The target is the HigA family addiction module antitoxin from Acetobacteraceae, and the binder is a nanobody; residues are numbered sequentially along each chain shown.

Target sequence: MAISRRNMAVALDESEPDVRLLNVHPGEVLGEEFMKPLGLSARGLAREIDVPPNRITEILNGERDVSARTVILLGERLGTSPEFWMNLQVAYDLEEARAAMRRVA

Starting nanobody sequence: QVQLQESGGGLVQAGGSLRLSCAASGSISSLDRMGWYRQAPGKQRELVAVILFGITNYADSVKGRFTISRDNAKNTVYLQMDSLRPEDTAVYYCNALSLSGVLLEYWGQGTQVTVSS

The structures here were modelled, and whether each change helped, hurt or did nothing was likewise computed, not measured.

The first variant carried a single swap in CDR2, Leu52 to Val. In the starting design, Leu52 sat against three nonpolar residues of the target, Val24, Val29 and Leu88. Leu52 to Val appeared beneficial to binding, by a plain margin in the prediction, and the variant became the reference. Val52 kept Val24 and Val29 but gave up Leu88. Elsewhere, the binder's Asp32 came to rest against the target's Phe84, and its Phe53 reached the target's Phe34. A likely reason is that the shorter side chain still filled the space by the two valines while letting its neighbors settle closer.

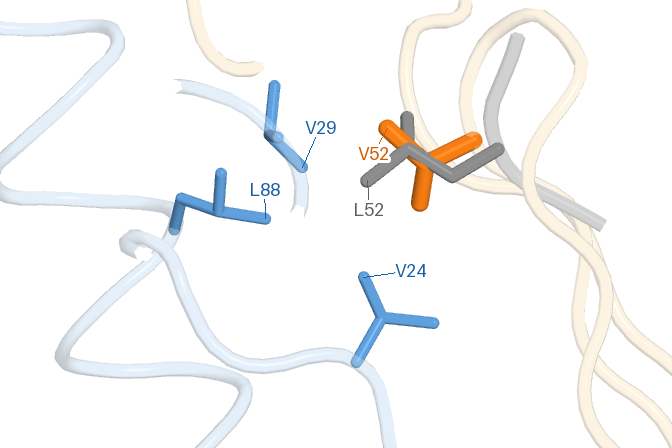
Leu52 to Val, with the old side chain in gray, the new one in orange and the target's Val24, Val29 and Leu88 in blue. The close-ups each come from a single predicted structure, whose polar contacts are dashed; the discussion ignores those that don't recur across predictions.

The next variant made three swaps: Arg33 to Tyr in CDR1, Val50 to Phe in CDR2 and Gly101 to Asn in CDR3. Arg33 had a hydrogen bond to the target's Asn23, Val50 lay against its Val24, and the backbone of Gly101 hydrogen-bonded to its Asn87. As for this trio, the binder was predicted to end up binding far worse, and the reference stayed as it was. The model could not place the new residues reliably, so there were no new contacts to read. One possible reason is that glycine allows backbone shapes other residues resist, so Asn101 may have disturbed the loop; the trio does not show which swap did the damage.

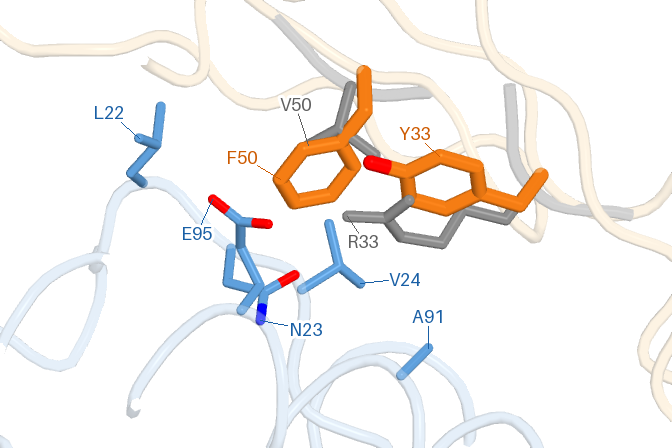
Arg33 to Tyr and Val50 to Phe, laid onto the earlier design's pose, with the target's Leu22, Asn23, Val24, Ala91 and Glu95.

Another trio followed: Asp32 to Thr in CDR1, Tyr58 to Pro in CDR2 and Leu103 to Phe in CDR3. Asp32 rested against the target's Phe84, Tyr58 only grazed its Leu22, and Leu103 lay against its Asn87. The affinity of this variant probably sank far below the running best, and the reference was kept. Again the predicted pose was too uncertain to give contacts. Proline stiffens a backbone, which may have upset CDR2, but Thr32 and Phe103 came along with it and could equally have been at fault.

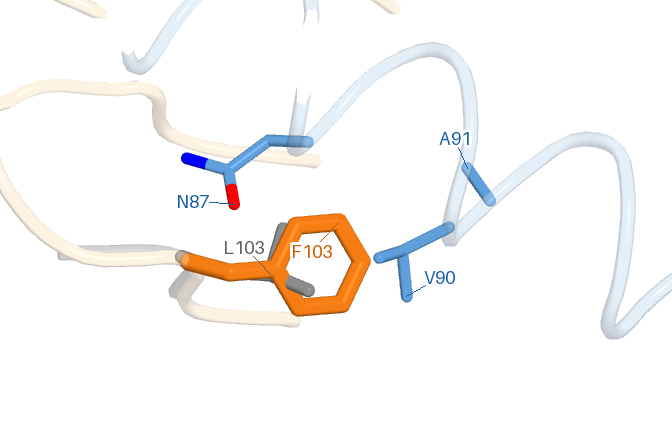
Leu103 to Phe, laid onto the earlier design's pose, with the target's Asn87, Val90 and Ala91.

Two CDR2 swaps came next, Gly54 to Thr and Asn57 to His. Gly54 offered only its backbone, which hydrogen-bonded to the target's Glu33. The side chain of Asn57 hydrogen-bonded to the target's backbone at Leu21 and Asn23 and lay against Leu22. Here the pair was predicted to raise binding plainly, and this variant became the new reference. Thr54 kept the backbone bond to Glu33 and added another hydrogen bond to the same residue. His57 bonded to the target's backbone at Leu21 and Leu22, rested against Leu22 and Val24, and gained a hydrogen bond to Glu28. Leu103 also met Val90, while Val52 let go of Val29. The gain probably reflects polar side chains placed where the target offers glutamates, though the two swaps cannot be credited separately.

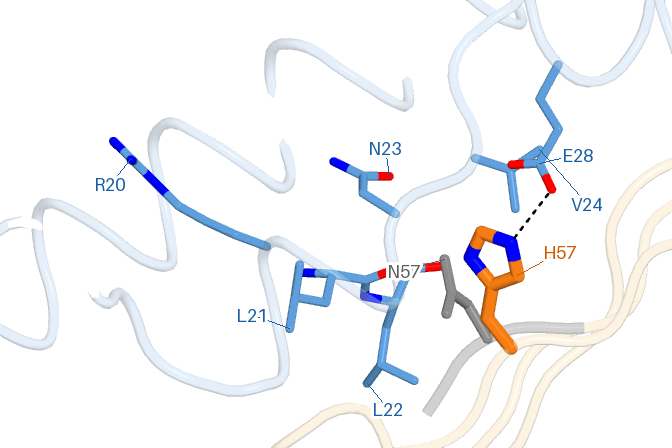
Asn57 to His, with the target's Arg20, Leu21, Leu22, Asn23, Val24 and Glu28.

The following variant isolated one CDR3 position with Leu99 to Lys. Leu99 was a central contact: its side chain lay among the target's Phe84, Asn87 and Leu88, and its backbone hydrogen-bonded to Phe84 and Asn87. Leu99 to Lys appeared strongly detrimental to binding in the prediction, so the reference did not change. Only the backbone bond to Asn87 survived. The whole pose shifted, and the contacts of Asp32 with Phe84, Ser100 with Ser81 and Gly101 with Asn87 were lost too. The likely reason is that a charged side chain sits poorly against Phe84 and Leu88, and because this swap was made alone, the predicted drop belongs to it.

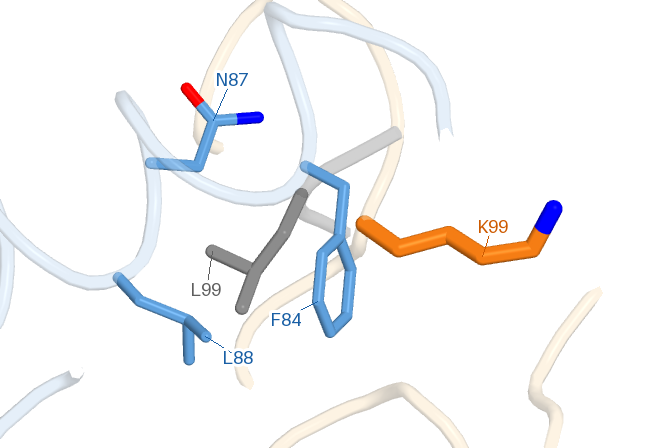
Leu99 to Lys, with the target's Phe84, Asn87 and Leu88.

Three swaps were then made together: Val50 to Leu and Val52 to Trp in CDR2, and Leu103 to Asn in CDR3. Val50 and Val52 both lay against the target's Val24, and Leu103 sat against Asn87 and Val90. As for this combination, the binder was expected to end up binding far worse, and the reference held. No dependable pose came out of the model. Tryptophan is much larger than valine and may simply not have fitted at position 52, but the other two swaps remain possible causes.

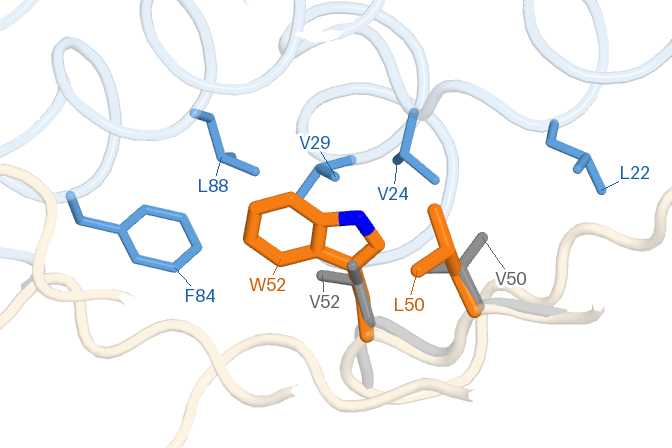
Val52 to Trp and Val50 to Leu, laid onto the earlier design's pose, with the target's Leu22, Val24, Val29, Phe84 and Leu88.

The next trio was Val52 to Ala in CDR2 with Leu99 to Arg and Leu103 to Ala in CDR3. Val52 touched the target's Val24, Leu99 held its place among Phe84, Asn87 and Leu88, and Leu103 covered Asn87 and Val90. This variant's affinity probably sank far below the running best, which left the reference in place. The interface could not be modelled with any certainty. Arg99 put a positive charge where Lys99 had already fared badly, which is the likeliest reason, although the two alanines also removed nonpolar surface.

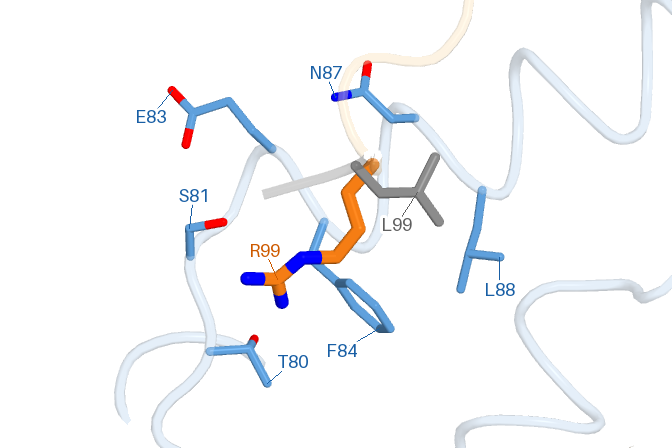
Leu99 to Arg, laid onto the earlier design's pose, with the target's Thr80, Ser81, Glu83, Phe84, Asn87 and Leu88.

Position 99 came up again in a variant with Phe53 to Leu and Tyr58 to Arg in CDR2, and Leu99 to Phe in CDR3. Phe53 lay against the target's Val29, Glu33, Phe34 and Phe84, Tyr58 made only slight contact with Leu22, and Leu99 kept the packing and backbone bonds already described. Here the three swaps together were predicted to raise binding plainly, and the variant became the reference. Phe99 kept all of Leu99's contacts and extended to Ala91. Leu53 kept only Glu33, and Arg58 touched Leu22 no more than Tyr58 had. Arg33 formed a salt bridge with the target's Glu95, and Thr54 now lay against Glu33. The larger nonpolar ring at 99 may well have helped by covering more of the target's helix, but no single swap was isolated.

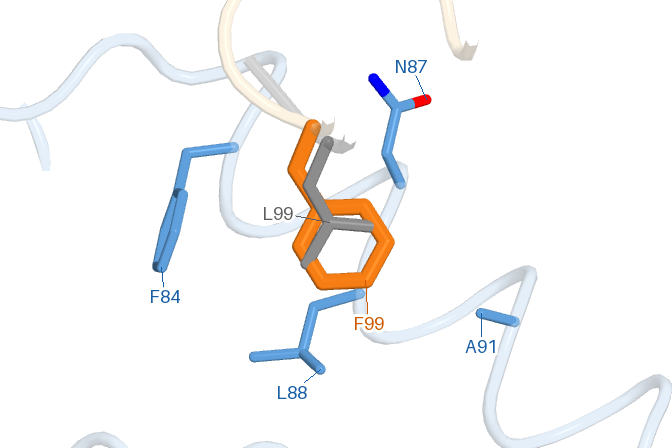
Leu99 to Phe, with the target's Phe84, Asn87, Leu88 and Ala91.

Two conservative CDR2 swaps came next, Leu53 to Met and Thr54 to Ser. Leu53 rested against the target's Glu33, and Thr54 met the same residue through a backbone hydrogen bond, a second hydrogen bond and side-chain packing. The pair appeared inconsequential for binding in the prediction, and the reference was left unchanged. Met53 added contact with the target's Phe34. Ser54 kept both hydrogen bonds but not the packing, as expected without threonine's methyl group. The backbone bonds from Phe99 to Phe84 and from Ser100 to Ser81 also disappeared, and the contacts do not explain why the prediction still came out level.

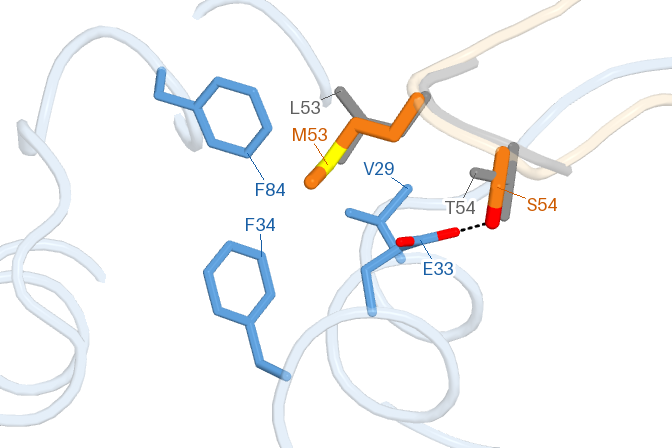
Leu53 to Met and Thr54 to Ser, with the target's Val29, Glu33, Phe34 and Phe84.

Three more CDR2 swaps followed: Val52 to Ile, Leu53 to His and Ile55 to Val. Val52 touched the target's Val24 and Leu53 its Glu33, while Ile55 was buried among Val24, Glu28, Val29, Glu32 and Glu33. As for this trio, the binder was predicted to end up binding far worse, so the reference stayed. Ile52 actually gained Val29, and His53 kept Glu33. Val55 lost Val29 but added a backbone hydrogen bond to Glu33. Farther off, the salt bridge from Arg33 to Glu95 was gone, as was Tyr37's contact with Glu95. Losing that charge pairing may have contributed, but the local contacts do not account for so large a drop.

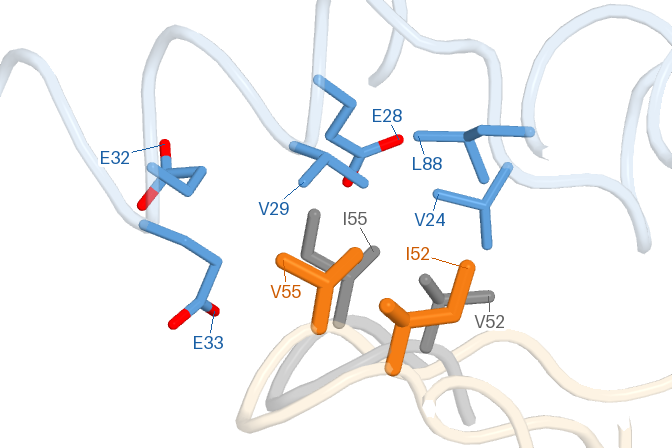
Ile55 to Val and Val52 to Ile, with the target's Val24, Glu28, Val29, Glu32, Glu33 and Leu88.

The next variant combined Asp32 to Pro and Met34 to Leu in CDR1 with Val50 to Ile in CDR2. Asp32 lay against the target's Phe84, Met34 had no lasting contact with the target, and Val50 rested on Leu22. The variant's affinity probably rose plainly above the running best, and it became the reference. Ile50 covered both Leu22 and Val24, while Pro32 and Leu34 had no stable contact of their own. Leu97 now met Ala91, and the binder's Glu105 formed a salt bridge with the target's Arg98. Against that, Phe99 lost its backbone bond to Phe84 and its contact with Ala91, and Ser100 lost its bond to Ser81. Isoleucine's extra nonpolar bulk beside Leu22 and Val24 is a plausible source of the gain, though the other two swaps may have shared in it.

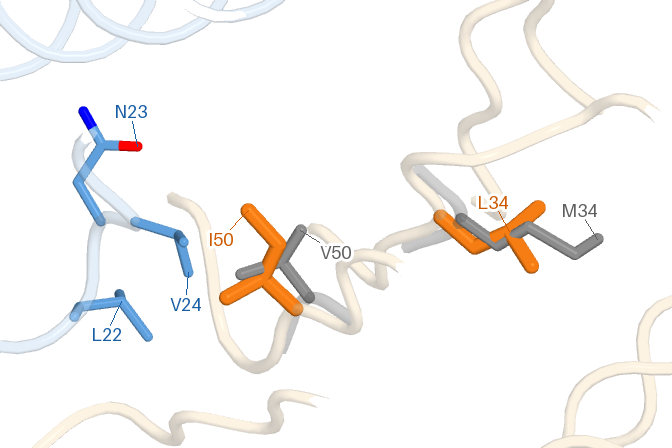
Val50 to Ile and Met34 to Leu, with the target's Leu22, Asn23 and Val24.

Leu53 to Phe and His57 to Phe in CDR2 were then joined by Gly101 to Val in CDR3. Leu53 rested on the target's Glu33. His57 hydrogen-bonded to the backbone of Leu21, Leu22 and Asn23 and to Glu28, and packed against Leu22 and Val24. Gly101's backbone was bonded to Asn87. Here the trio was predicted to lower binding by a large margin, and the reference was kept. Phe53 did gain Val29 and Phe84, but Phe57 kept only packing, against Leu22 and Asn23, and Val101 merely brushed Glu83. The side chain of phenylalanine cannot form hydrogen bonds like those of His57, which probably cost binding, as may the loss of Gly101's bond.

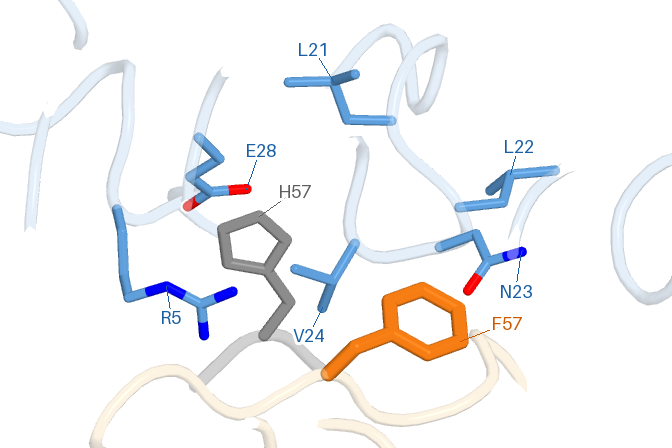
His57 to Phe, with the target's Arg5, Leu21, Leu22, Asn23, Val24 and Glu28.

The variant after that had Arg33 to Leu in CDR1 with Thr54 to Gly and Ala59 to Leu in CDR2. Arg33 by now had only light contact with the target's Ala91 and Glu95, Thr54 held Glu33 by hydrogen bonds and packing, and Ala59 just reached Leu22. The three swaps together appeared severely detrimental to binding in the prediction, and the reference did not move. No trustworthy arrangement emerged. Leu33 took away a positive charge near Glu95, and that may be part of the reason, but the effects of the three cannot be separated.

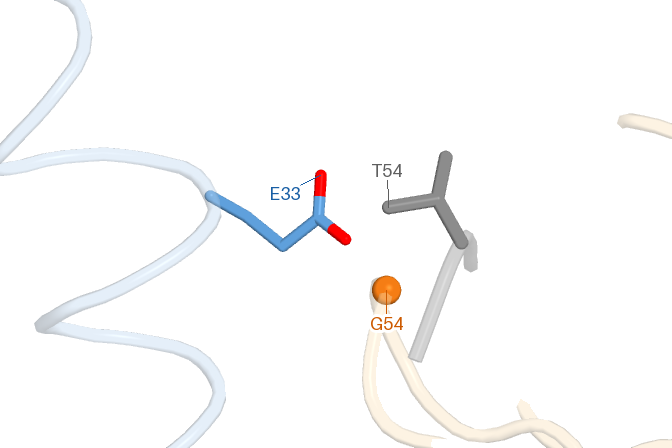
Thr54 to Gly, laid onto the earlier design's pose, with the target's Glu33.

A single CDR2 swap came next, Ile55 to His. Ile55 was still surrounded by the target's Val24, Glu28, Val29, Glu32 and Glu33. As for Ile55 to His, the binder was predicted to end up binding far worse, and the reference stood. The model lost its grip on the pose, so the new contacts are unknown. Histidine is more polar than isoleucine and probably suited the space by Val24 and Val29 poorly, even with glutamates close by. Nothing else was changed, so the predicted loss is this swap's own.

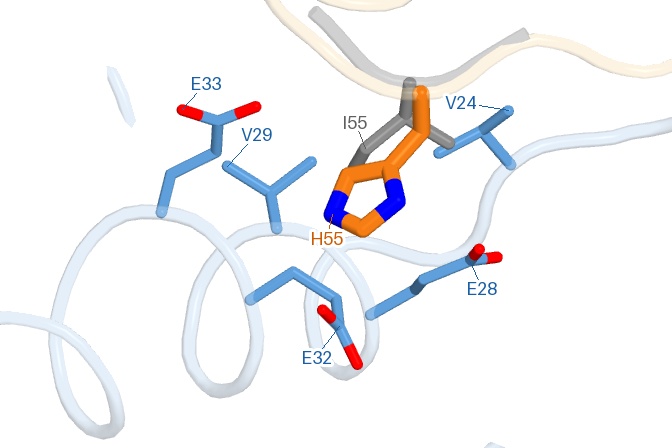
Ile55 to His, laid onto the earlier design's pose, with the target's Val24, Glu28, Val29, Glu32 and Glu33.

The following trio was His57 to Lys in CDR2 with Leu97 to Met and Leu103 to Thr in CDR3. His57 had its hydrogen bonds to the target's backbone and Glu28, Leu97 touched Ala91, and Leu103 covered Asn87 and Val90. This variant's affinity probably sank plainly below the running best, leaving the reference as it was. Lys57 made a salt bridge with Glu28 and still touched Val24, but the bonds to the target's backbone were gone. Met97 kept Ala91, whereas Thr103 held nothing steadily, and Gly101 lost its bond to Asn87. The new charge pairing probably did not make up for the bonds and nonpolar contact given up.

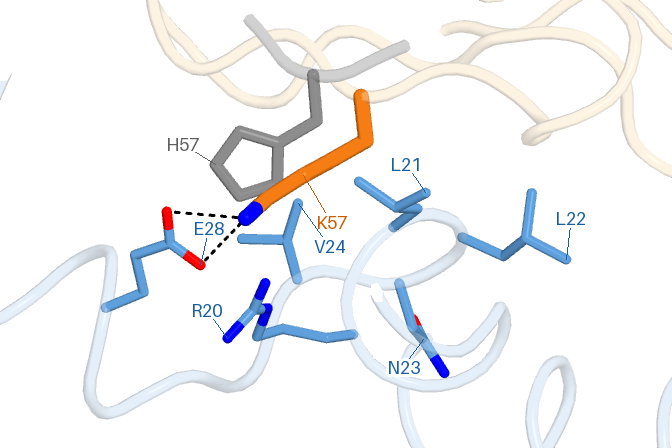
His57 to Lys, with the target's Arg20, Leu21, Leu22, Asn23, Val24 and Glu28.

The last variant paired Ile50 to Leu in CDR2 with Phe99 to Trp and Leu103 to Gly in CDR3. Ile50 lay against the target's Leu22 and Val24, Phe99 against Phe84, Asn87 and Leu88, and Leu103 against Asn87 and Val90. Here the trio was predicted to lower binding plainly, and the reference remained. Leu50 exchanged Leu22 for Asn23, Trp99 kept only a faint touch on Asn87, and Gly103 had no side chain to offer. Arg33 gained a hydrogen bond to Asn23 and contact with Ala91, but Gly101 again lost its bond to Asn87. The likely reason is the nonpolar cover lost over Phe84, Leu88 and Val90.

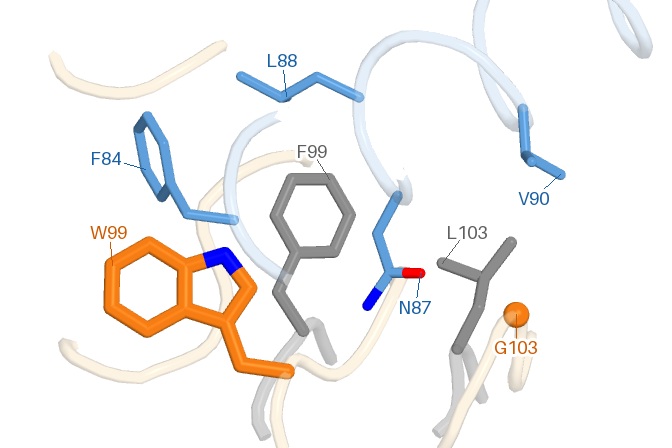
Phe99 to Trp and Leu103 to Gly, with the target's Phe84, Asn87, Leu88 and Val90.

The best design overall was therefore the variant with Pro32, Leu34 and Ile50, built on the earlier accepted swaps, and it was predicted to bind far better than the starting nanobody.

Final nanobody sequence: QVQLQESGGGLVQAGGSLRLSCAASGSISSLPRLGWYRQAPGKQRELVAIIVLTITHRADSVKGRFTISRDNAKNTVYLQMDSLRPEDTAVYYCNALSFSGVLLEYWGQGTQVTVSS

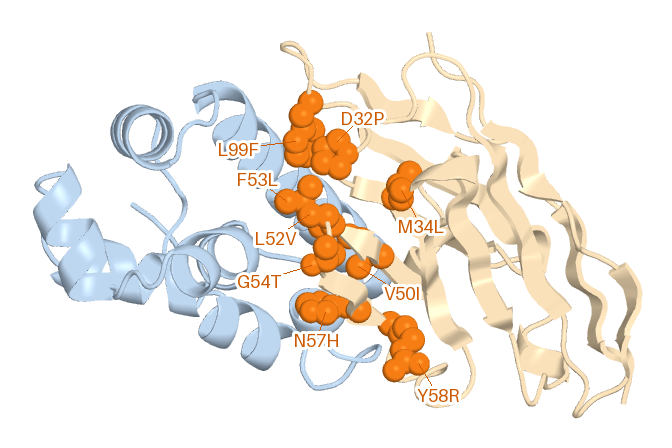
The whole final complex, with the target in pale blue, the binder in pale orange and the side chains that differ from the start as orange spheres.

Taken together, the predictions favor a binder that covers two nonpolar patches on this target and answers the glutamates around them. The firmest lessons come from swaps made alone. Position 55 wants isoleucine against Val24 and Val29, and histidine there should be avoided. Position 99 wants a nonpolar side chain against Phe84 and Leu88: lysine failed by itself, arginine failed in company, and phenylalanine sat in a winning trio, while tryptophan appeared in a losing one. At position 52, valine beat leucine directly; alanine, isoleucine and tryptophan all appeared in losing groups.

The rest is less certain because swaps came together. Position 50 seems to suit isoleucine, next to Leu22 and Val24. Position 57 favors a side chain that can hydrogen-bond to the target's backbone and Glu28, as histidine did, and neither phenylalanine nor lysine appeared in a winning variant. Position 54 is best filled by threonine facing Glu33, with serine a reasonable stand-in. Leucine at 103 is worth keeping over Asn87 and Val90, since every group that replaced it lost. Gly101 and Arg33 are also safer left alone, the first for its backbone bond to Asn87 and the second for its positive charge near Glu95. Above all, the predictions advise against placing charge beside Phe84 and Leu88, or giving up nonpolar cover in the hope that one new polar contact will repay it.